Side-chain swaps in a minibinder for endoribonuclease YbeY

The target is endoribonuclease YbeY from Pseudomonadota.

Target sequence: MEPPSRHAGTDIIIEDARWRASVPGTERAIRRALVAVARQGGPDFTQSPAPSILLATDRIVKRLNARFRDKNKPTNVLTFEPLSPMHGGDIVLGYETVRREAAAARRSLRAHLSHLVVHGALHLAGYDHHHPGEAREMEGIETRTLRSLGFGDPWRQGNWQQAGSVRI

Starting binder sequence: MESERERERKAREARQNRALLWLLARRLGPGLEMAKAALEILPDIRASAERRGDDEFIPLVDALVEAFVERVEELQ

Here is the predicted structure of the unmutated complex.
């Protein structure tokens, strides 16, 4: 069974040039992450439209967060719920925070960007990590998805060997 | 006359405003709270366009304001 091609037309807006400078092939990396998480998710996820992505700055994220605060979202990624079954919602990322987090975790910016896109997409698909069962399922999907993209398990370090951006 | 630093700042603001307007346009829907939140942000976007003399952008902002105002009136 082929992955759904309906994710190929995902709208991606890059507001800050540092994204492309720091992550060669930024749009391709995002689209690969969205396709990968759709493959690992359940049937409802693969039938949902992909979210649109705004790659912005912390300044933009802060302005939006001040008006649209959501207790269930980390400040490093903002999600906006779909308006209808035909909309996938929206994900907004701030470059400075994402870069800082990637460095602190000793991950490439590409790996961390991909993880946050996967996380945001799962959240928009209805996964909620406030309940233990859902949180474990969500983490399982995130781990499998990141492995399928060639990235390491974010909870394992020191044993990871990788070409490119995956280390365990 | 504009300095190079001011020209760069205006260009950055223009990109930010276009990205925000794009996002807010995608949020035009049935949610009252979303419409109210958008109407809190749009005046700042318009004010930036006025300061930059972006005459072609201002009507786009005004059209979206009108759409959200209409939506608020429909939902109350």
């Amino acid at each position: 069974m082929e992955p759904p091609s309906r994710h190929a037309g995902t709208d991606i807006i890059i507001e800050d040039a540092r994204w492309r400078a720091s992550v060669p092939g930024t749009e391709r990396a995002i689209r690969r992450a969205l396709v990968a998480v759709a493959r690992q998710g359940g049937p409802d996820f693969t039938q949902s439209p992909a979210p649109s992505i705004l790659l912005a700055t912390d300044r933009i994220v802060k302005r939006l967060n001040a008006r649209f605060r959501d207790k269930n979202k980390p400040t490093n990624v903002l999600t906006f719920e779909p308006l209808s079954p035909m909309h996938g919602g929206d994900i907004v990322l701030g470059y400075e925070t994402v870069r800082r987090e990637a460095a602190a975790a000793r991950r490439s910016l590409r790996a961390h960007l991909s993880h946050l896109v996967v996380h945001g997409a799962l959240h928009l698909a209805g996964y909620d990590h406030h309940h233990p069962g859902e949180a474990r399922e969500m983490e399982g999907i995130e781990t499998r998805t990141l492995r399928s993209l060639g990235f390491g398990d974010p909870w394992r370090q020191g044993n990871w060997q990788q070409a490119g951006s995956v280390r365990i | 006359m504009e300095s190079e630093r001011e020209r760069e700042r205006k260009a950055r603001e223009a990109r930010q405003n276009r990205a925000l307007l794009w996002l807010l346009a995608r949020r035009l829907g049935p949610g009252l709270e979303m419409a109210k939140a958008a109407l809190e942000i749009l005046p700042d976007i318009r004010a930036s366009a006025e300061r930059r003399g972006d005459d072609e952008f201002i009507p786009l902002v005004d059209a979206l304001v009108e759409a959200f105002v209409e939506r608020v009136e429909e939902l109350q």

All structures and outcomes here come from computation, and none has been measured in an experiment.

1. Problem: In the starting binder, W22 on helix 1 rests against the target's I13 and S52, and D44 on helix 2 forms a salt bridge with the target's R63. Would the W22→E/D44→S variant bind less well? Solution: Yes, far less well by prediction, with no reliable placement on the target. Losing the aromatic packing, the charge pair or both could be responsible. The starting sequence remains the working design.

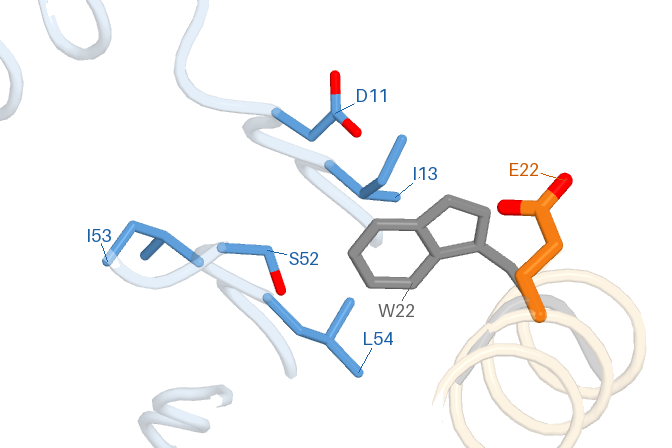
W22→E overlaid on the earlier pose, with the old side chain gray, the new one orange, and target residues including I13, S52 and L54 blue. Dashes in these pictures mark polar contacts in a single prediction; the discussion ignores those that don't recur across predictions.

2. Problem: The binder's Q16, on helix 1, lies against the target's E15 and I60. Does Q16→L make this a weaker binder? Solution: Yes, it is predicted to be much weaker, and the swap is dropped. No dependable complex emerges, but leucine may be a poor match for a spot bordered by charged target side chains, since it cannot hydrogen-bond with them.

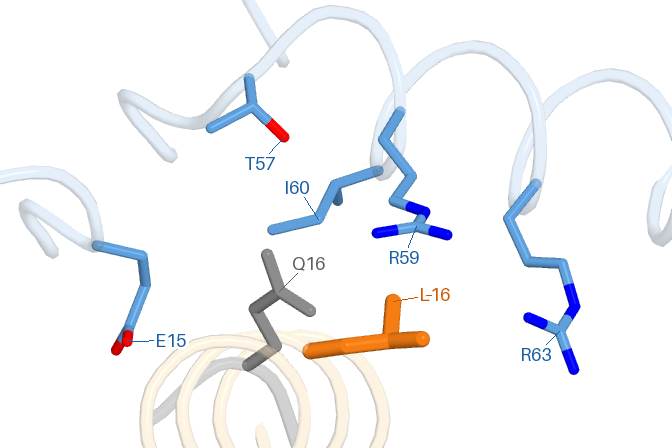
Q16→L with target residues E15, R59 and I60.

3. Problem: L20 on the binder's helix 1 meets I60 and L64 on a target helix. Would you expect L20→F to destabilise the complex? Solution: Yes, the complex is likely to be severely destabilised, so leucine stays. The variant's binding geometry is uncertain. Phenylalanine is also hydrophobic, which suggests that its particular shape fits poorly in this design.

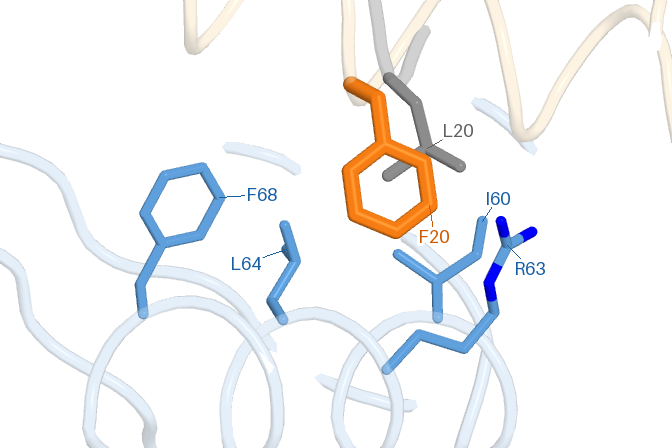
L20→F with target residues I60, R63, L64 and F68.

4. Problem: The binder's A38, on helix 2, only grazes the target's F68. Could A38→F give the binder a tighter hold? Solution: No, the predicted hold is far looser, and alanine is retained. Although neighbouring aromatic rings can pack well, no credible bound arrangement appears here. There may be too little room for a ring between the binder's helix and the target.

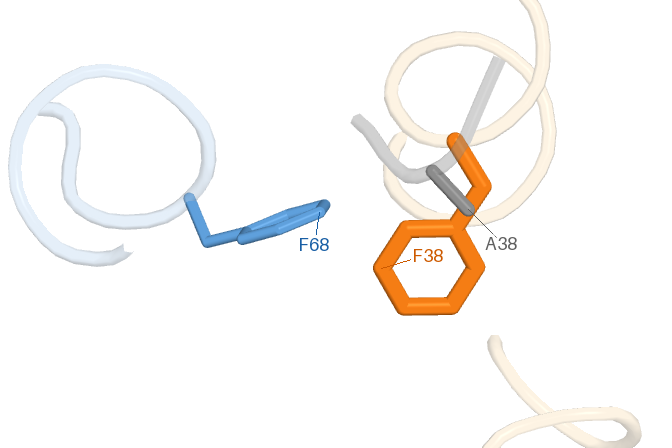
A38→F beside the target's F68.

5. Problem: R15 on the binder's helix 1 makes only slight contact with the target's E15. Is binding lost with R15→Y? Solution: Yes, predicted binding declines sharply, and the working design is unchanged. The variant has no well-defined position on the target. So slight a contact hardly explains the loss, though arginine may offer a longer-range attraction to the glutamate that tyrosine lacks.

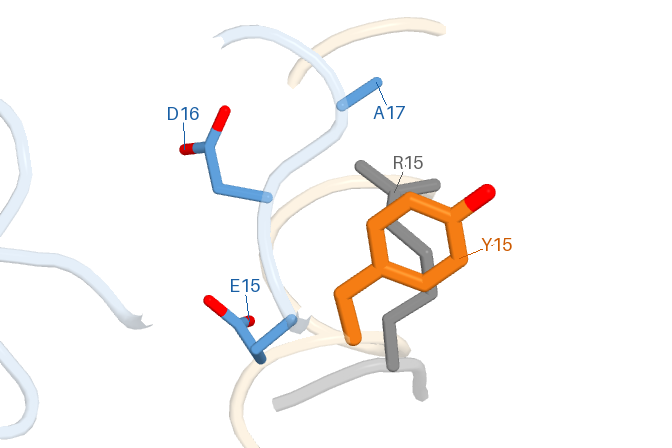
R15→Y with target residues E15, D16 and A17.

6. Problem: The binder's R26, on helix 1, lies against the target's S52, hydrogen-bonds to it and to the backbone of G89, and forms a salt bridge with D90. Would R26→H likely compromise the binder's hold? Solution: Yes, it is expected to compromise it badly, so arginine stays. The modelled complex is unreliable. Histidine is shorter and mostly uncharged, and probably cannot span this polar network or pair as well with the aspartate.

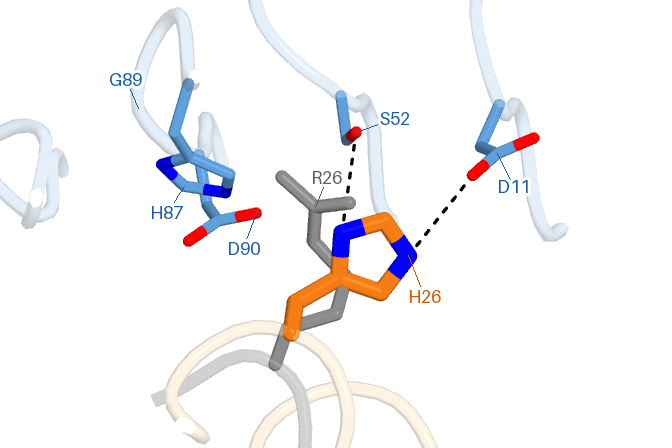
R26→H with target residues S52, H87, G89 and D90.

7. Problem: The binder's W22 covers I13 and S52 on the target's strands. Would the W22→R variant bind less well than the working design? Solution: Yes, computed binding is far poorer, and the swap is set aside. No convincing docked structure results. Like the glutamate in step 1, arginine puts a charge where a broad ring had been, suggesting that this patch prefers a flat, largely nonpolar partner.

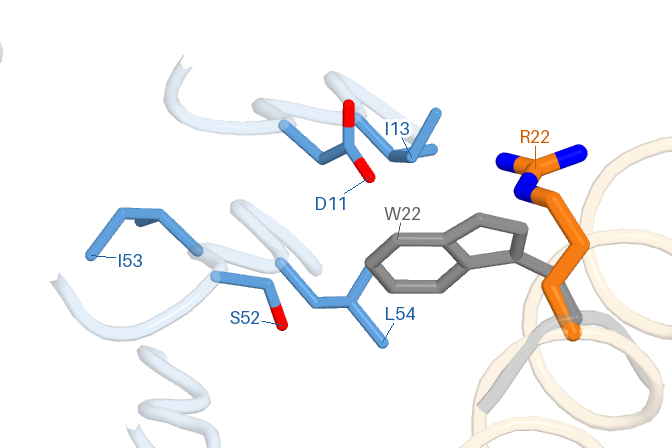
W22→R overlaid on the earlier pose, with target residues D11, I13, S52 and L54.

8. Problem: L23 on the binder's helix 1 nestles among the target's L64, F80 and D90. Does L23→D make this a weaker binder? Solution: Yes, a far weaker one in the prediction, so leucine is kept. The binder cannot be placed with confidence. Aspartate would probably bury a negative charge among hydrophobic groups while also repelling the target's D90.

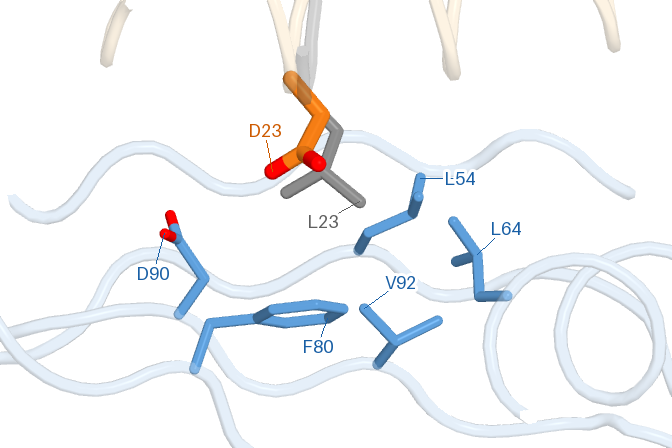
L23→D overlaid on the earlier pose, with target residues L54, L64, F80, D90 and V92.

9. Problem: The binder's M34, on helix 2, leans on the target's F68 and F80. Would you expect M34→L to destabilise the complex? Solution: Yes, a large loss of stability is predicted, and methionine remains. There is no trustworthy structure to inspect. A plausible reason is that methionine's flexible, sulfur-containing chain adapts to the aromatic rings in a way that shorter, branched leucine cannot.

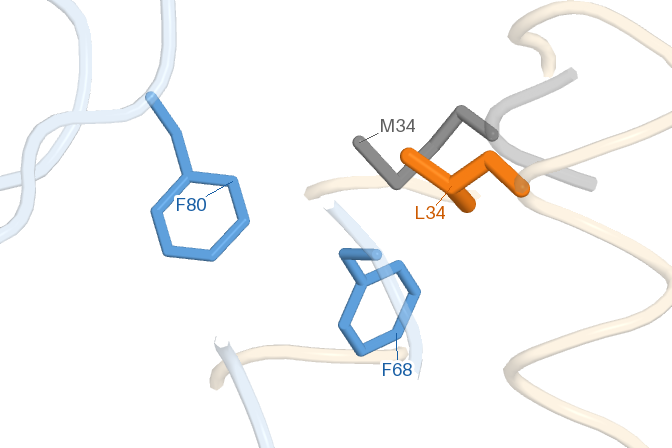
M34→L with target residues F68 and F80.

10. Problem: The binder's L23 reaches the target's L64, F80 and D90. Could L23→A give a tighter hold? Solution: No, the modelled hold is much looser, and the swap is discarded. The bound arrangement is again unresolved. Alanine adds no charge, so this result and step 8 together suggest that the position needs enough hydrophobic bulk to fill the space.

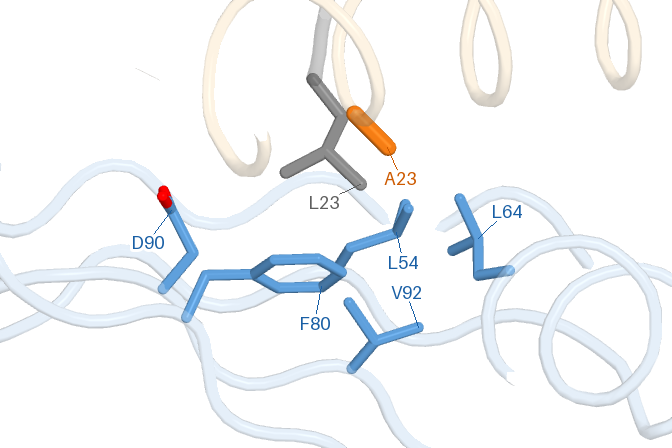
L23→A overlaid on the earlier pose, with target residues L54, L64, F80, D90 and V92.

11. Problem: R27 on the binder's helix 1 lies along the target's F80 and L83, hydrogen-bonds to the backbone of E81 and pairs with D90. The binder's M34 touches the target's F68 and F80. Is binding lost with R27→Q/M34→E? Solution: Yes, predicted binding falls steeply, and neither swap is kept. No clear binding mode remains. Glutamine gives up the salt bridge and glutamate brings charge to an aromatic patch, so either could be at fault.

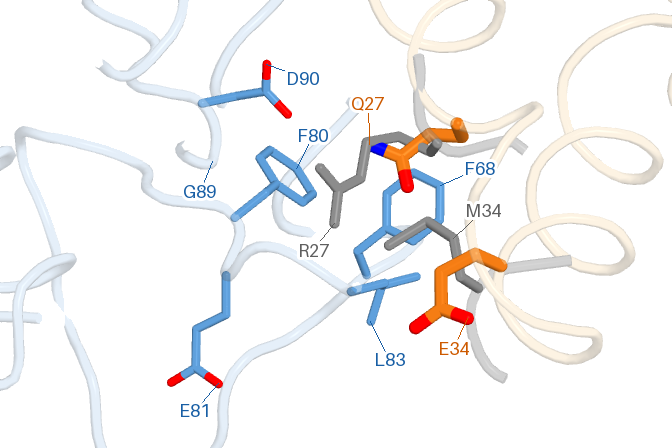
R27→Q/M34→E with target residues F68, F80, E81, L83 and D90.

12. Problem: The binder's L60, on helix 3, has no lasting contact with the target. Would L60→E likely compromise the binder's hold? Solution: Unlikely; the hold is predicted to tighten, and the swap joins the working design. The new glutamate makes no lasting target contact either, although the binder's R26 now also presses against the target's D90. The contacts do not really explain the gain, which may be an indirect effect of charge or helix arrangement.

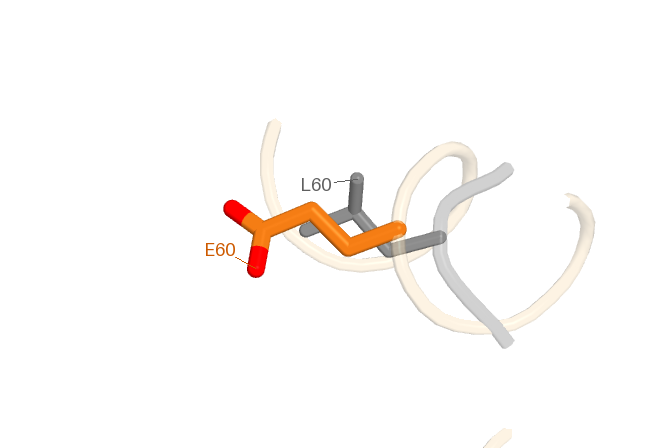
L60→E on the binder, with no target residue near enough to be drawn.

13. Problem: P30, in the loop after the binder's helix 1, just brushes the target's L83. Would the P30→W variant bind less well than the working design? Solution: Yes, it is predicted to bind far less well, and the swap is left out. With no secure placement, the cause is uncertain. A bulky ring may crowd the target's loop or disturb the turn between the binder's helices.

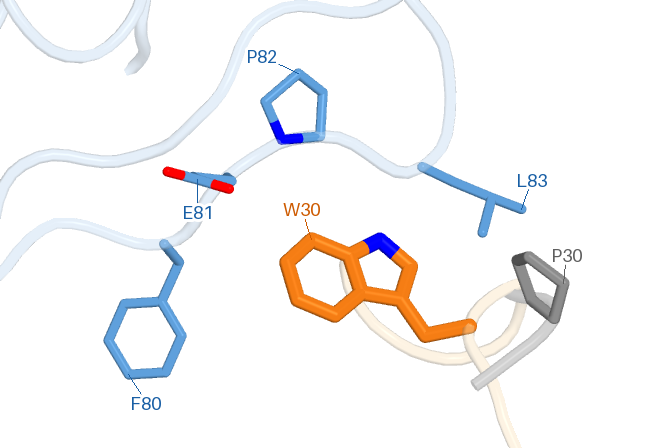
P30→W with target residues F80, E81, P82 and L83.

14. Problem: In the working design, the binder's Q16 touches the target's E15 and I60 and hydrogen-bonds to that glutamate. Does Q16→E make this a weaker binder? Solution: No, it is predicted to be a much stronger one, and the swap is carried forward with L60→E. The binder's E16 lies against the target's R59 and I60 and forms a salt bridge with R59. That pairing appears to outweigh the like charges nearby, with the binder's E16 close to the target's E15 and the binder's R12 close to the target's R59. Glutamate keeps roughly the shape of glutamine while adding a charge that the leucine of step 2 cannot supply.

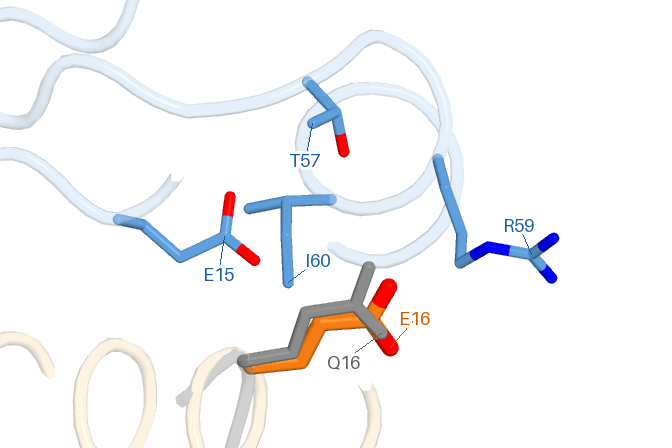
Q16→E with target residues E15, T57, R59 and I60.

15. Problem: The binder's D44 now forms its salt bridge with the target's R67. Would you expect D44→E to destabilise the complex? Solution: No, predicted stability stays about the same, and the working design keeps aspartate. The longer glutamate reaches both R63 and R67 on the target. The added pairing may bring little because it competes with water and restrains a more flexible side chain.

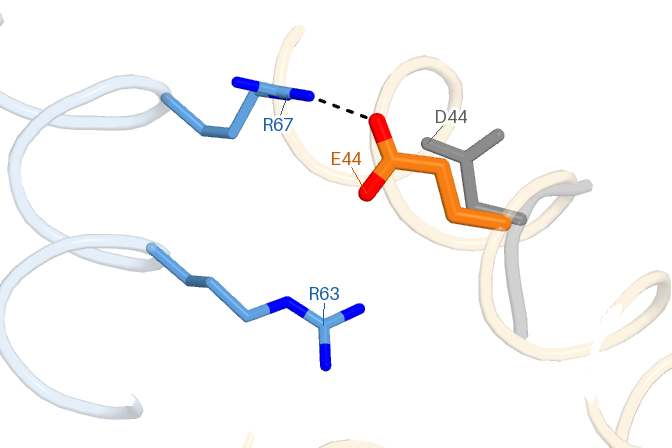
D44→E with target residues R63 and R67.

16. Problem: The binder's L20 now sits against the target's I60, R63 and L64. Could L20→R give a tighter hold? Solution: No, a far looser hold is predicted, and the swap is not adopted. The variant finds no convincing fit. Arginine would probably place a positive charge on a hydrophobic patch, unfavourably close to the target's R63.

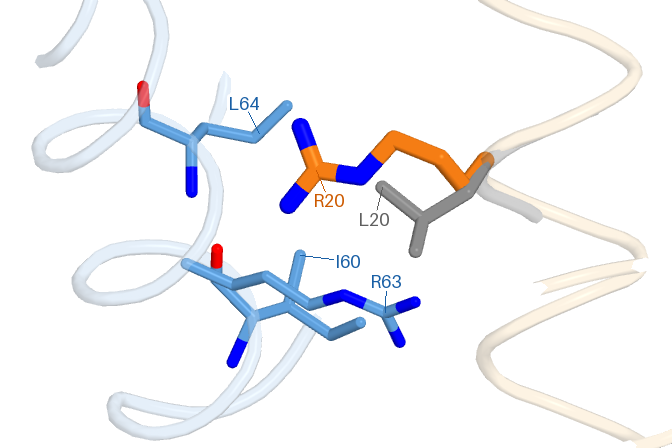
L20→R overlaid on the earlier pose, with target residues I60, R63 and L64.

17. Problem: The binder's L20 contacts the target's I60, R63 and L64, while its loop residue P30 skims the target's L83. Is binding lost with L20→W/P30→G? Solution: No, predicted binding improves, and both swaps enter the working design. W20 meets the same target residues as leucine, and G30 still only skims L83. Elsewhere, the binder's W22 gains contact with the target's L54, and its E33 forms a salt bridge with the target's R67. The binder's L23 trades the target's L64 and F80 for V92, and its R12 is no longer close to the target's R59. Tryptophan may cover the target helix more broadly while glycine lets the binder settle differently, but neither swap is tested alone. The result does suggest that size alone cannot explain the predicted loss with phenylalanine in step 3, although the surrounding sequence differs.

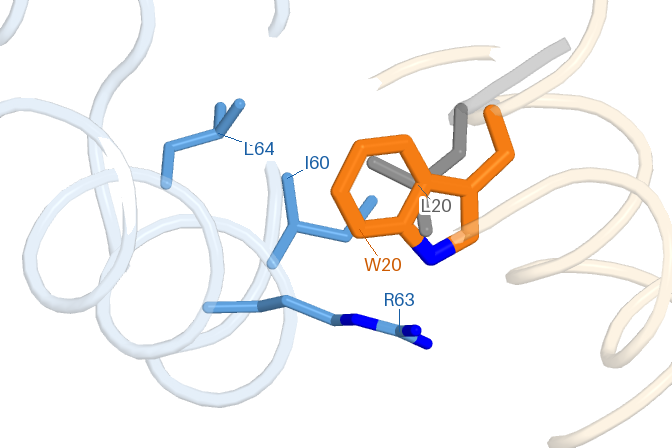
L20→W with target residues I60, R63 and L64.

The best design overall carries Q16→E/L20→W/P30→G/L60→E. It is predicted to bind far better than the starting sequence, and its interface is modelled with confidence.

Final binder sequence: MESERERERKAREARENRAWLWLLARRLGGGLEMAKAALEILPDIRASAERRGDDEFIPEVDALVEAFVERVEELQ

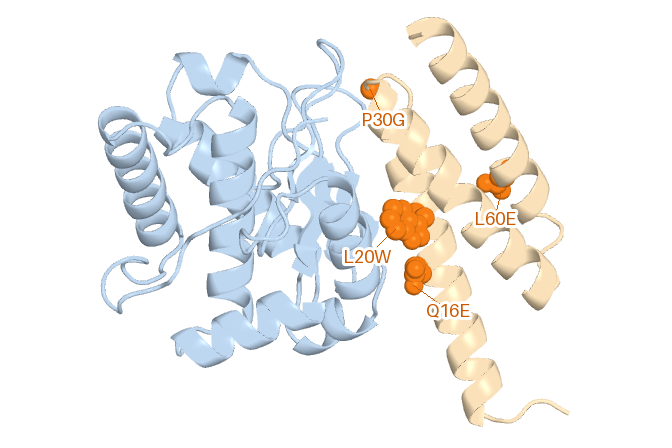
The whole final complex, with the target pale blue, the binder pale orange and the side chains that differ from the start shown as orange spheres.

The predictions favour a binder with a hydrophobic centre and well-placed charges around it. On the binder's helix 1, small A19 sits against the target's E15 and L54, aromatic W22 covers the target's strands around I13, and L23 supplies nonpolar bulk by the target's L54 and V92. Binder position 20 suits leucine or, together with G30, tryptophan against the target's I60 and L64. On helix 2, the binder's flexible M34 fits the target's F68 and F80.

Around this centre, the predictions favour arginines at binder positions 26 and 27, which engage the target's D90 and nearby backbone, and arginine at 15 beside the target's E15. Acidic residues suit the target's arginine-rich helix. The clearest case is the binder's E16 with the target's R59, while the binder's E33 and E40 pair with R67, and either aspartate or glutamate serves at 44. Away from the interface, glutamate is preferred to leucine at binder position 60, for reasons that remain unclear.

The predictions argue against putting charge into the hydrophobic centre, shrinking L23 or shortening R26. They also disfavour leucine at binder positions 16 and 34, phenylalanine at 20 as a lone swap, and large rings at the lightly contacting positions 15, 30 and 38.